Mutating a minibinder against a mycobacterial DUF732 protein

The starting design is a helical minibinder of 69 residues, set against a DUF732 domain-containing protein from Mycobacteriaceae. All structures and outcomes here are a structural model's predictions, plausible but never checked by measurement.

Target sequence: MSTVTVTSSSPSATDAATAAPTSTTRPGDITDQDRVFLAQLQSSSQWSFFSTVERGSLFDSAHMACNRFDTVGKVGTLQWMLDAGFNIDQATPFLVAAAMAYCPNNLSGVQ

Starting binder: MSAERKARTAKRLLSGAGVKSAEQAEARYKFARFLFREAEDDLSPEEREELEERLERFERLIERLRRAA

Folding the sequences together gives this model.
Amino acid sequence: MSTVTVTSSSPSATDAATAAPTSTTRPGDITDQDRVFLAQLQSSSQWSFFSTVERGSLFDSAHMACNRFDTVGKVGTLQWMLDAGFNIDQATPFLVAAAMAYCPNNLSGVQ
Amino acid sequence: MSAERKARTAKRLLSGAGVKSAEQAEARYKFARFLFREAEDDLSPEEREELEERLERFERLIERLRRAA
């Protein structure tokens, strides 16, 4: 059963570079990484905006954001979101949440 | 994530079913546009045209919802 959280202790023993030790094999279930993403996004002042979007679409968008983050870095990814129509107050917490959950190596330059 | 999945998610966002507010429509539009711009060079011309039409319909939907609010 996907648990709410033990992965929040020191970096998961399964590693920093892979998805959390959860599996995506069950339809409809969300991963521990997905829960980290939602928790971060929910803590932002912009949650009312994001909460109007179905969570699977948010997950897909966050994975795509990480892909771009890995390729063009923080500033390029932020600009890409702004070009899609997001304002800075929407884009910033989304990218932080996505990176924390799915590509934390990108956060070393964001702090 | 494949271009096909990005397009599928964008189409899901741009369905219009159950959209109740300009804010919801705007959020769905922005994410769909984000996914579409990443995928578009890898899509068939027919799929690009369909997504562009859906994006345009959502722009009009957003406008209508804002005026109704």
């Amino acid at each position: 059963m996907s648990t709410v959280t033990v992965t929040s202790s020191s970096p998961s023993a399964t590693d920093a570079a892979t998805a959390a030790p959860t599996s995506t094999t069950r339809p409809g279930d969300i991963t521990d990484q997905d829960r980290v993403f939602l928790a971060q996004l929910q803590s932002s002042s912009q949650w009312s905006f994001f909460s109007t979007v179905e969570r699977g679409s948010l997950f897909d968008s966050a994975h795509m954001a990480c892909n771009r983050f890995d390729t063009v870095g923080k500033v390029g990814t932020l600009q890409w979101m702004l070009d899609a129509g997001f304002n800075i107050d929407q884009a910033t917490p989304f990218l932080v949440a996505a990176a924390m959950a799915y590509c934390p190596n990108n956060l070393s330059g964001v702090q | 994530m494949s271009a096909e999945r990005k397009a599928r998610t964008a189409k899901r966002l741009l369905s219009g079913a159950g959209v109740k507010s300009a804010e919801q429509a705007e959020a769905r539009y922005k994410f769909a546009r984000f996914l579409f711009r990443e995928a578009e060079d890898d899509l068939s011309p027919e799929e690009r045209e369909e997504l562009e039409e859906r994006l345009e319909r959502f722009e009009r939907l957003i406008e209508r919802l804002r005026r109704a609010a």

The binder's second helix makes most of the contact. Its F31 sits among target residues F50, V53, L58, S61, F86 and F94, while its F34 lies against a neighbouring hydrophobic patch that includes M64, W80 and M81. Binder K30 hydrogen bonds to target Q90 and the G85 backbone, and binder E38 forms a salt bridge with target R68. The first helix runs alongside, with its R5 and R12 facing the target's acidic D60 and E54.

Each round mutates the reference, meaning the best design so far, and only an improvement is carried forward. Mutated residues always belong to the binder.

1. L13->R replaces a leucine in the first helix that rests on target S57. In this binder, the mutation is predicted to reduce binding sharply. The arginine forms salt bridges with target E54 and D60 and hydrogen bonds to G56 and S57, but binder R5 loses its own bridge to D60, and binder M1 and K6 each lose a contact. The new charge may be displacing existing interactions more than adding to them.

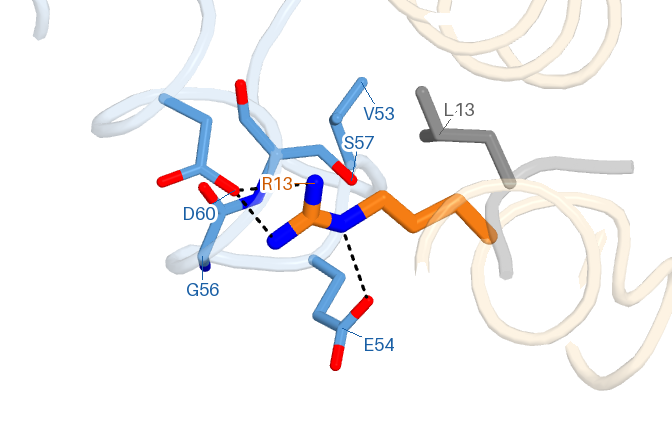
L13->R beside target E54, G56, S57 and D60, with the old side chain in gray, the new one in orange and target residues in blue. Throughout, dashed lines are the polar contacts of just the one model drawn; some don't hold up in repeat predictions, and the text doesn't count them.

2. R37->M changes an arginine in the second helix that leans on target W80. What it produces in the model is tighter binding, and the variant becomes the reference. Methionine keeps that contact and adds target D83 and A84, although binder R33 gives up its backbone hydrogen bonds to those two. A long, uncharged side chain probably suits this largely nonpolar surface better.

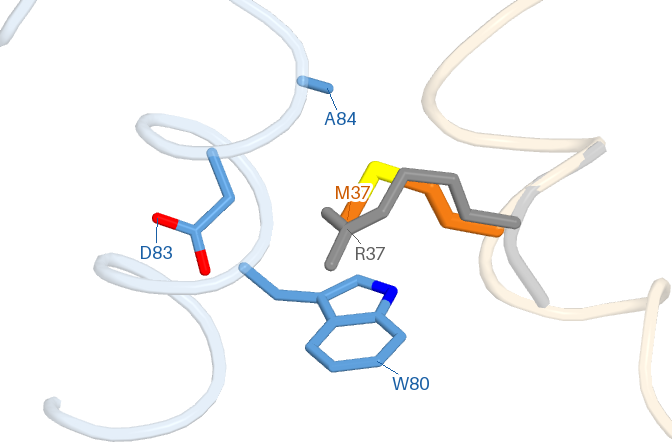
R37->M with target W80, D83 and A84.

3. F31->M + F34->I alters two phenylalanines, the first lying among target F50, F86 and F94, the second against target M64, W80 and M81. If both mutations are made, the binder is expected to bind far worse. M31 no longer reaches target F50 or S61, and I34 loses target M64 and A65. The smaller side chains likely leave the hydrophobic surface underfilled, though the blame cannot be divided between them.

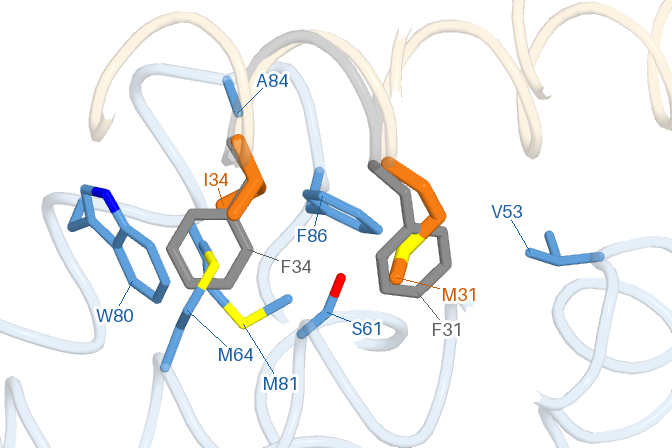
F31->M + F34->I among target V53, S61, M64, W80, M81 and F86.

4. R28->H + L35->F changes an arginine that only grazes target V53 and a leucine that touches target M64. Binding-wise, the variant is predicted to be improved, and both mutations join the reference. H28 hydrogen bonds to the backbone of target T52, while F35 spreads over target S57, D60, S61 and M64 as binder T9 loses its contacts there. The ring's wider coverage is a plausible reason, but either mutation could be responsible.

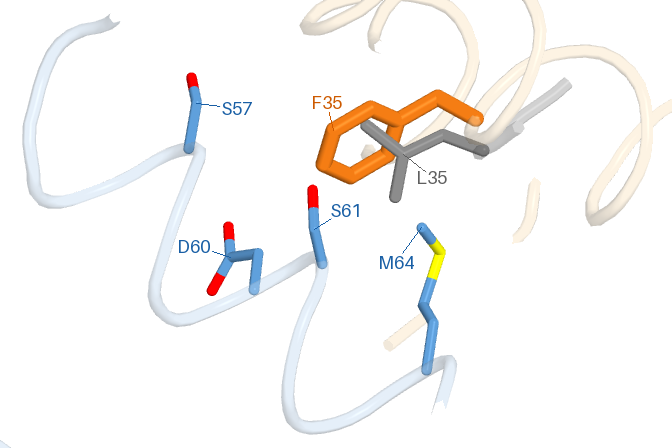
L35->F against target S57, D60, S61 and M64.

5. E38->R reverses the charge of a glutamate that bridges to target R68, hydrogen bonds to W80 and rests on M64. In this binder, the swap greatly reduces modelled binding. The arginine still lies against target M64 and W80, but both polar interactions are gone. Placing a positive charge near target R68 probably adds to the cost.

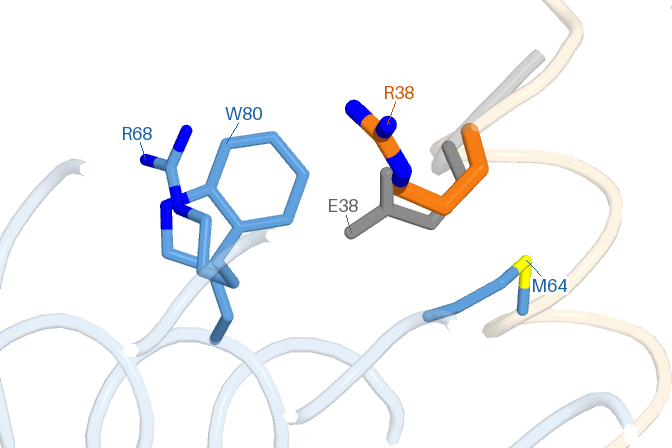
E38->R near target M64, R68 and W80.

6. A27->Y + E38->W puts aromatic rings in place of an alanine on target F49 and the glutamate paired with target R68. The predicted result is much weaker binding. Y27 finds no new partner, and W38 touches target M64, R68 and W80 without the salt bridge or hydrogen bond. Bulk seems a poor substitute for the charge pair, though the tyrosine may also hurt, since binder K30 loses its contact with target F49.

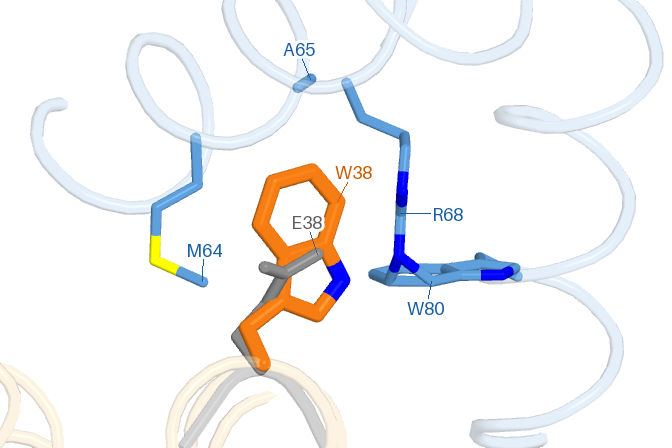
E38->W with target M64, A65, R68 and W80.

7. M37->V shortens the methionine that spans target W80, D83 and A84. With this mutation, the binder is computed to bind far worse. Valine reaches only W80, and binder F34 comes away from target A65. Being hydrophobic is apparently not enough here: reach seems to matter, and a beta-branched residue such as valine is also less comfortable in a helix.

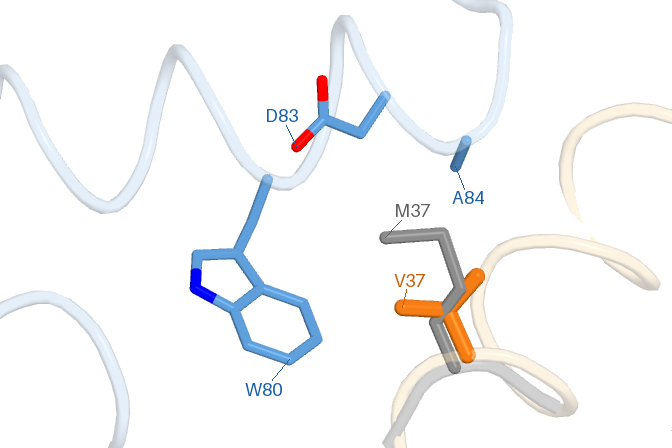
M37->V beside target W80, D83 and A84.

8. L13->M + A27->V changes a leucine that now just brushes target V53 and S57, along with the alanine on target F49. The variant's predicted binding is badly impaired. M13 settles onto target V53 and S57, and V27 also reaches V53, while binder E38 loses its hydrogen bond to target W80. The contacts mostly grow, so they do not readily explain so large a drop.

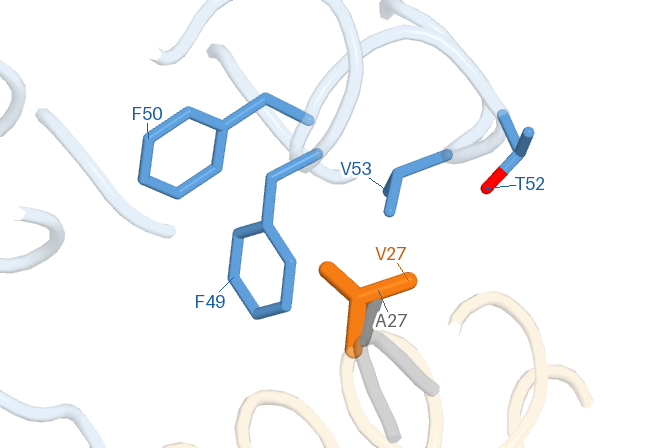
A27->V with target F49, F50, T52 and V53.

9. E23->D + R33->L alters a glutamate lying on target F49 and an arginine that hydrogen bonds to the target backbone at D83 and A84. In this binder, the pair is expected to reduce binding severely. D23 makes no lasting contact, and L33 touches target A84 but has no side-chain hydrogen bonds to offer. Either loss could matter, as could aspartate's weaker tendency to form a helix.

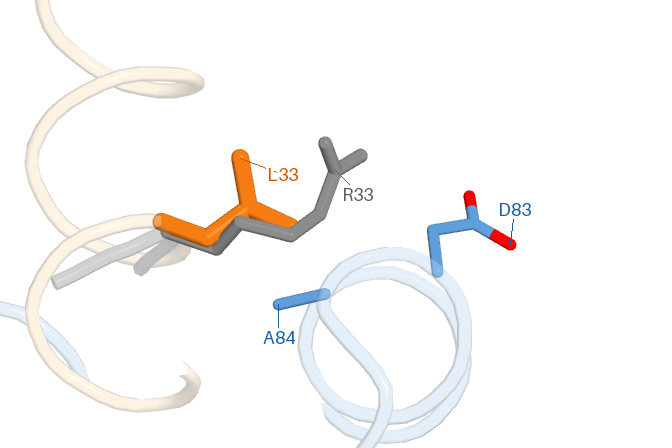
R33->L next to target D83 and A84.

10. R33->L + F34->Y removes the same arginine and adds a hydroxyl to the ring touching target S61, M64, A65, W80 and M81. What this produces is essentially unaltered binding in the model, so the reference stays. L33 again lacks the backbone hydrogen bonds, Y34 loses target A65 and W80, and binder E23 leaves target F49. Unless the tyrosine compensates, R33 looks dispensable. That points to E23->D in the previous round, though the lost F49 contact alone would not explain its effect.

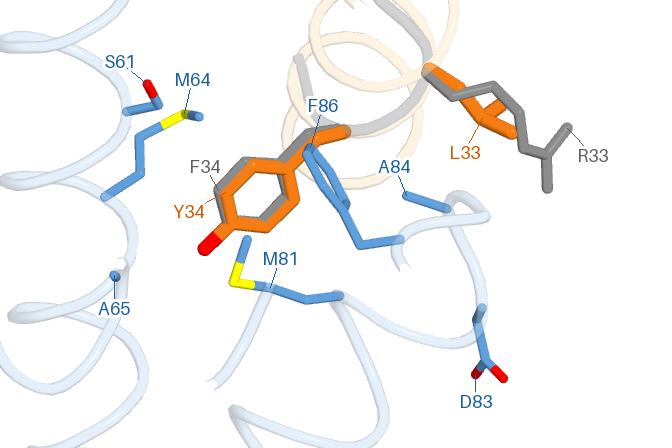
R33->L + F34->Y with target S61, M64, M81, D83 and A84.

11. S15->N + F34->L changes a serine with no lasting target contact and the phenylalanine that stretches from target S61 and M64 to W80 and M81. If these mutations are made, the binder is predicted to bind better, and the variant becomes the reference. N15 also stays off the target. L34 keeps target W80 and M81 and trades the ring's other contacts for A84 and F86. A better fit of leucine on that side of the patch is the likelier cause, although it is not tested alone.

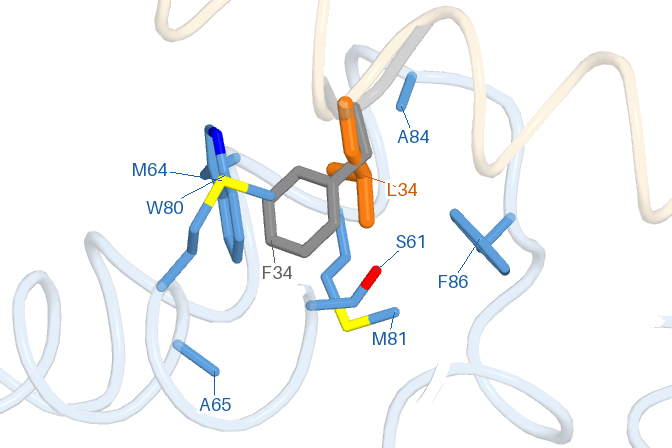
F34->L among target S61, M64, W80, M81, A84 and F86.

12. A27->I + M37->R enlarges the alanine on target F49 and restores arginine where methionine rests on target D83 and A84. Binding-wise, the modelled variant is impaired. I27 reaches target F49, F50, V53 and F86, and R37 forms a salt bridge with target D83, while binder K30 loses target F49. The result agrees with round 2's preference for methionine, but the isoleucine may also crowd its neighbours.

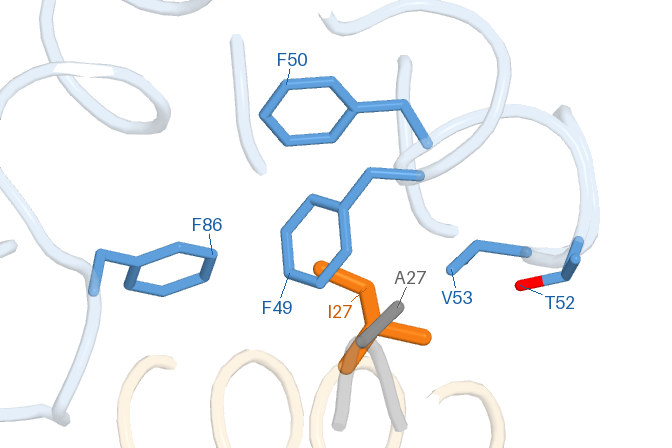
A27->I against target F49, F50, V53 and F86.

13. E23->V + E38->D changes two glutamates, one on target F49 and the other engaging target M64, R68 and W80. In this binder, the pair does not appreciably alter predicted binding, and it is not kept. V23 still touches F49, and D38 holds on to M64 and the R68 salt bridge while losing W80. This suggests that the negative charge at position 38 matters more than the hydrogen bond.

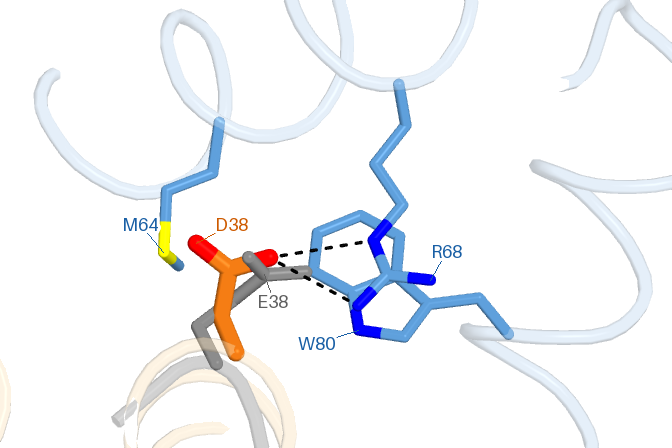
E38->D near target M64, R68 and W80.

14. R12->H + L13->F replaces an arginine bridged to target E54 and the leucine that skims target V53 and S57. What the pair produces is much weaker computed binding. F13 makes firmer contact with both, but H12 loses the salt bridge, binder R5 loses its bridge to target D60, and binder M1 comes off the target. The added packing probably cannot repay the loosening along the first helix.

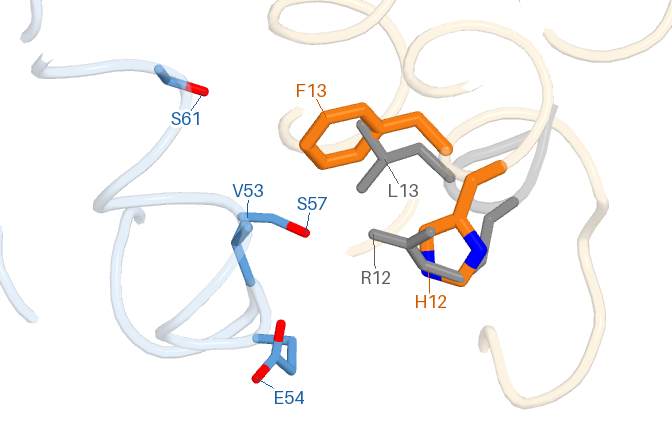
R12->H + L13->F with target V53, E54, S57 and S61.

15. M1->F + R12->I changes the methionine lying on target D60 and M64, plus the arginine paired with target E54. With both in place, the binder is expected to bind far worse. F1 keeps the methionine's partners, whereas I12 has no stable contact. The missing E54 salt bridge, shared with the previous round, is the likeliest cause, though neither round isolates it.

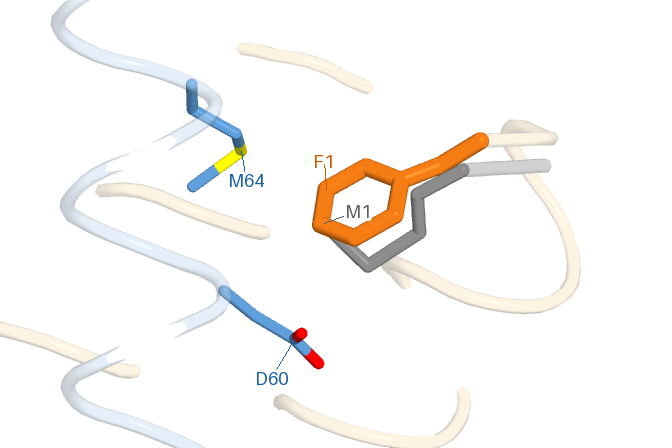
M1->F beside target D60 and M64.

16. L34->F + F35->L returns two neighbours to their starting identities. In the reference, L34 touches target W80, M81, A84 and F86, and F35 covers target S57, D60, S61 and M64. Predicted binding is impaired. F34 gains target M64 and A65 but loses A84, and L35 touches only M64, with binder T9 and L13 regaining contacts nearby. Since H28 and N15 remain, this supports the idea that the leucine and phenylalanine arrangement contributes in its own right.

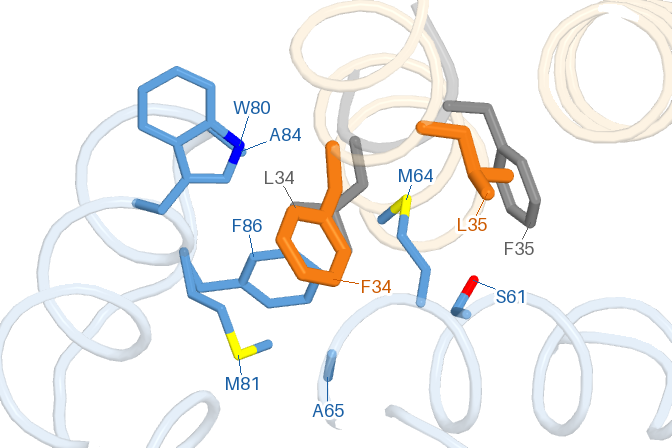
L34->F + F35->L among target S61, M64, W80, M81, A84 and F86.

17. E50->D shortens a glutamate in the binder's third helix that has no regular contact with the target. In this binder, the mutation leaves modelled binding about the same, and the reference stands. The aspartate also makes no lasting contact, and little effect is what one would expect of a conservative change away from the interface.

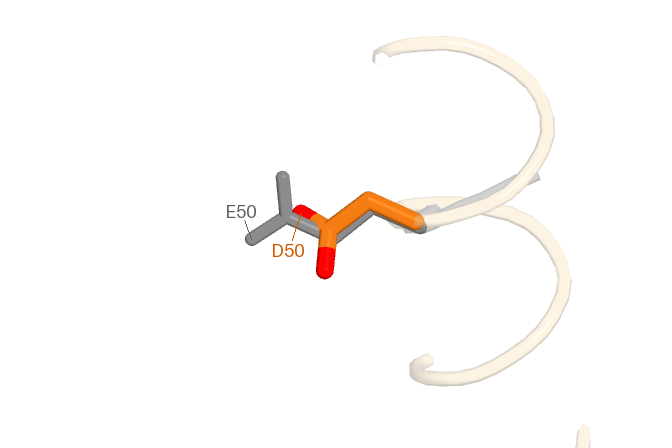
E50->D, with no target residue close enough to be drawn.

18. L34->Y + E38->Y places tyrosines at the leucine on target W80, M81, A84 and F86 and at the glutamate bridged to target R68. What this produces is weaker predicted binding. Y34 adds target S61 and M64, while Y38 lies against target M64, R68 and W80 with neither of the glutamate's polar interactions. Losing the charge pair is the probable cause, in line with rounds 5 and 6, though Y34 may contribute.

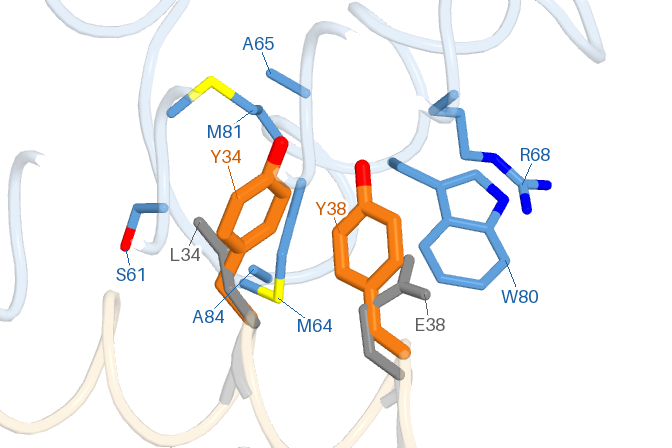
L34->Y + E38->Y with target S61, M64, R68, W80, M81 and A84.

The best design is the reference from round 11, carrying S15->N + R28->H + F34->L + L35->F + R37->M. It is predicted to bind far better than the start, and its interface is modelled with confidence.

Final binder: MSAERKARTAKRLLNGAGVKSAEQAEAHYKFARLFFMEAEDDLSPEEREELEERLERFERLIERLRRAA

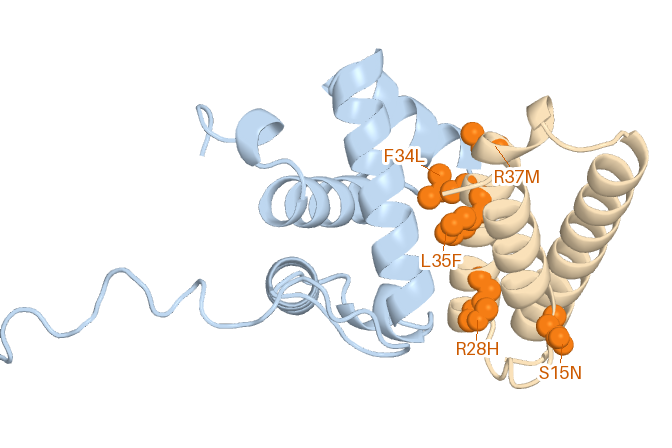
The whole final complex, with the target in pale blue, the binder in pale orange and the side chains that differ from the start as orange spheres.

For this target, the predictions favor a hydrophobic face on the binder's second helix, with each side chain sized to its site. F31 sits in the target's cluster of F50, F86 and F94, L34 meets target W80, M81, A84 and F86, and F35 covers the target helix from S57 to M64. At position 37, long and uncharged methionine does better than arginine or valine. Binder K30 and H28 also contact the target, but the first is never varied and the second is never tested alone.

Around that face, the predictions favor complementary charges: an acidic residue at binder position 38 for target R68, and arginine at position 12 for target E54. Binder R5 makes a similar pair with target D60, and both variants that break it fare much worse. Binder positions 33 and 50 appear more forgiving.

The predictions argue against basic or aromatic residues at position 38, and against shrinking positions 31 and 34 together. Every variant that replaces binder L13 or enlarges A27 also loses ground, although most carry a second mutation. Several of them touch more of the target than the reference does, so extra contact is a poor guide when it comes at the expense of existing interactions.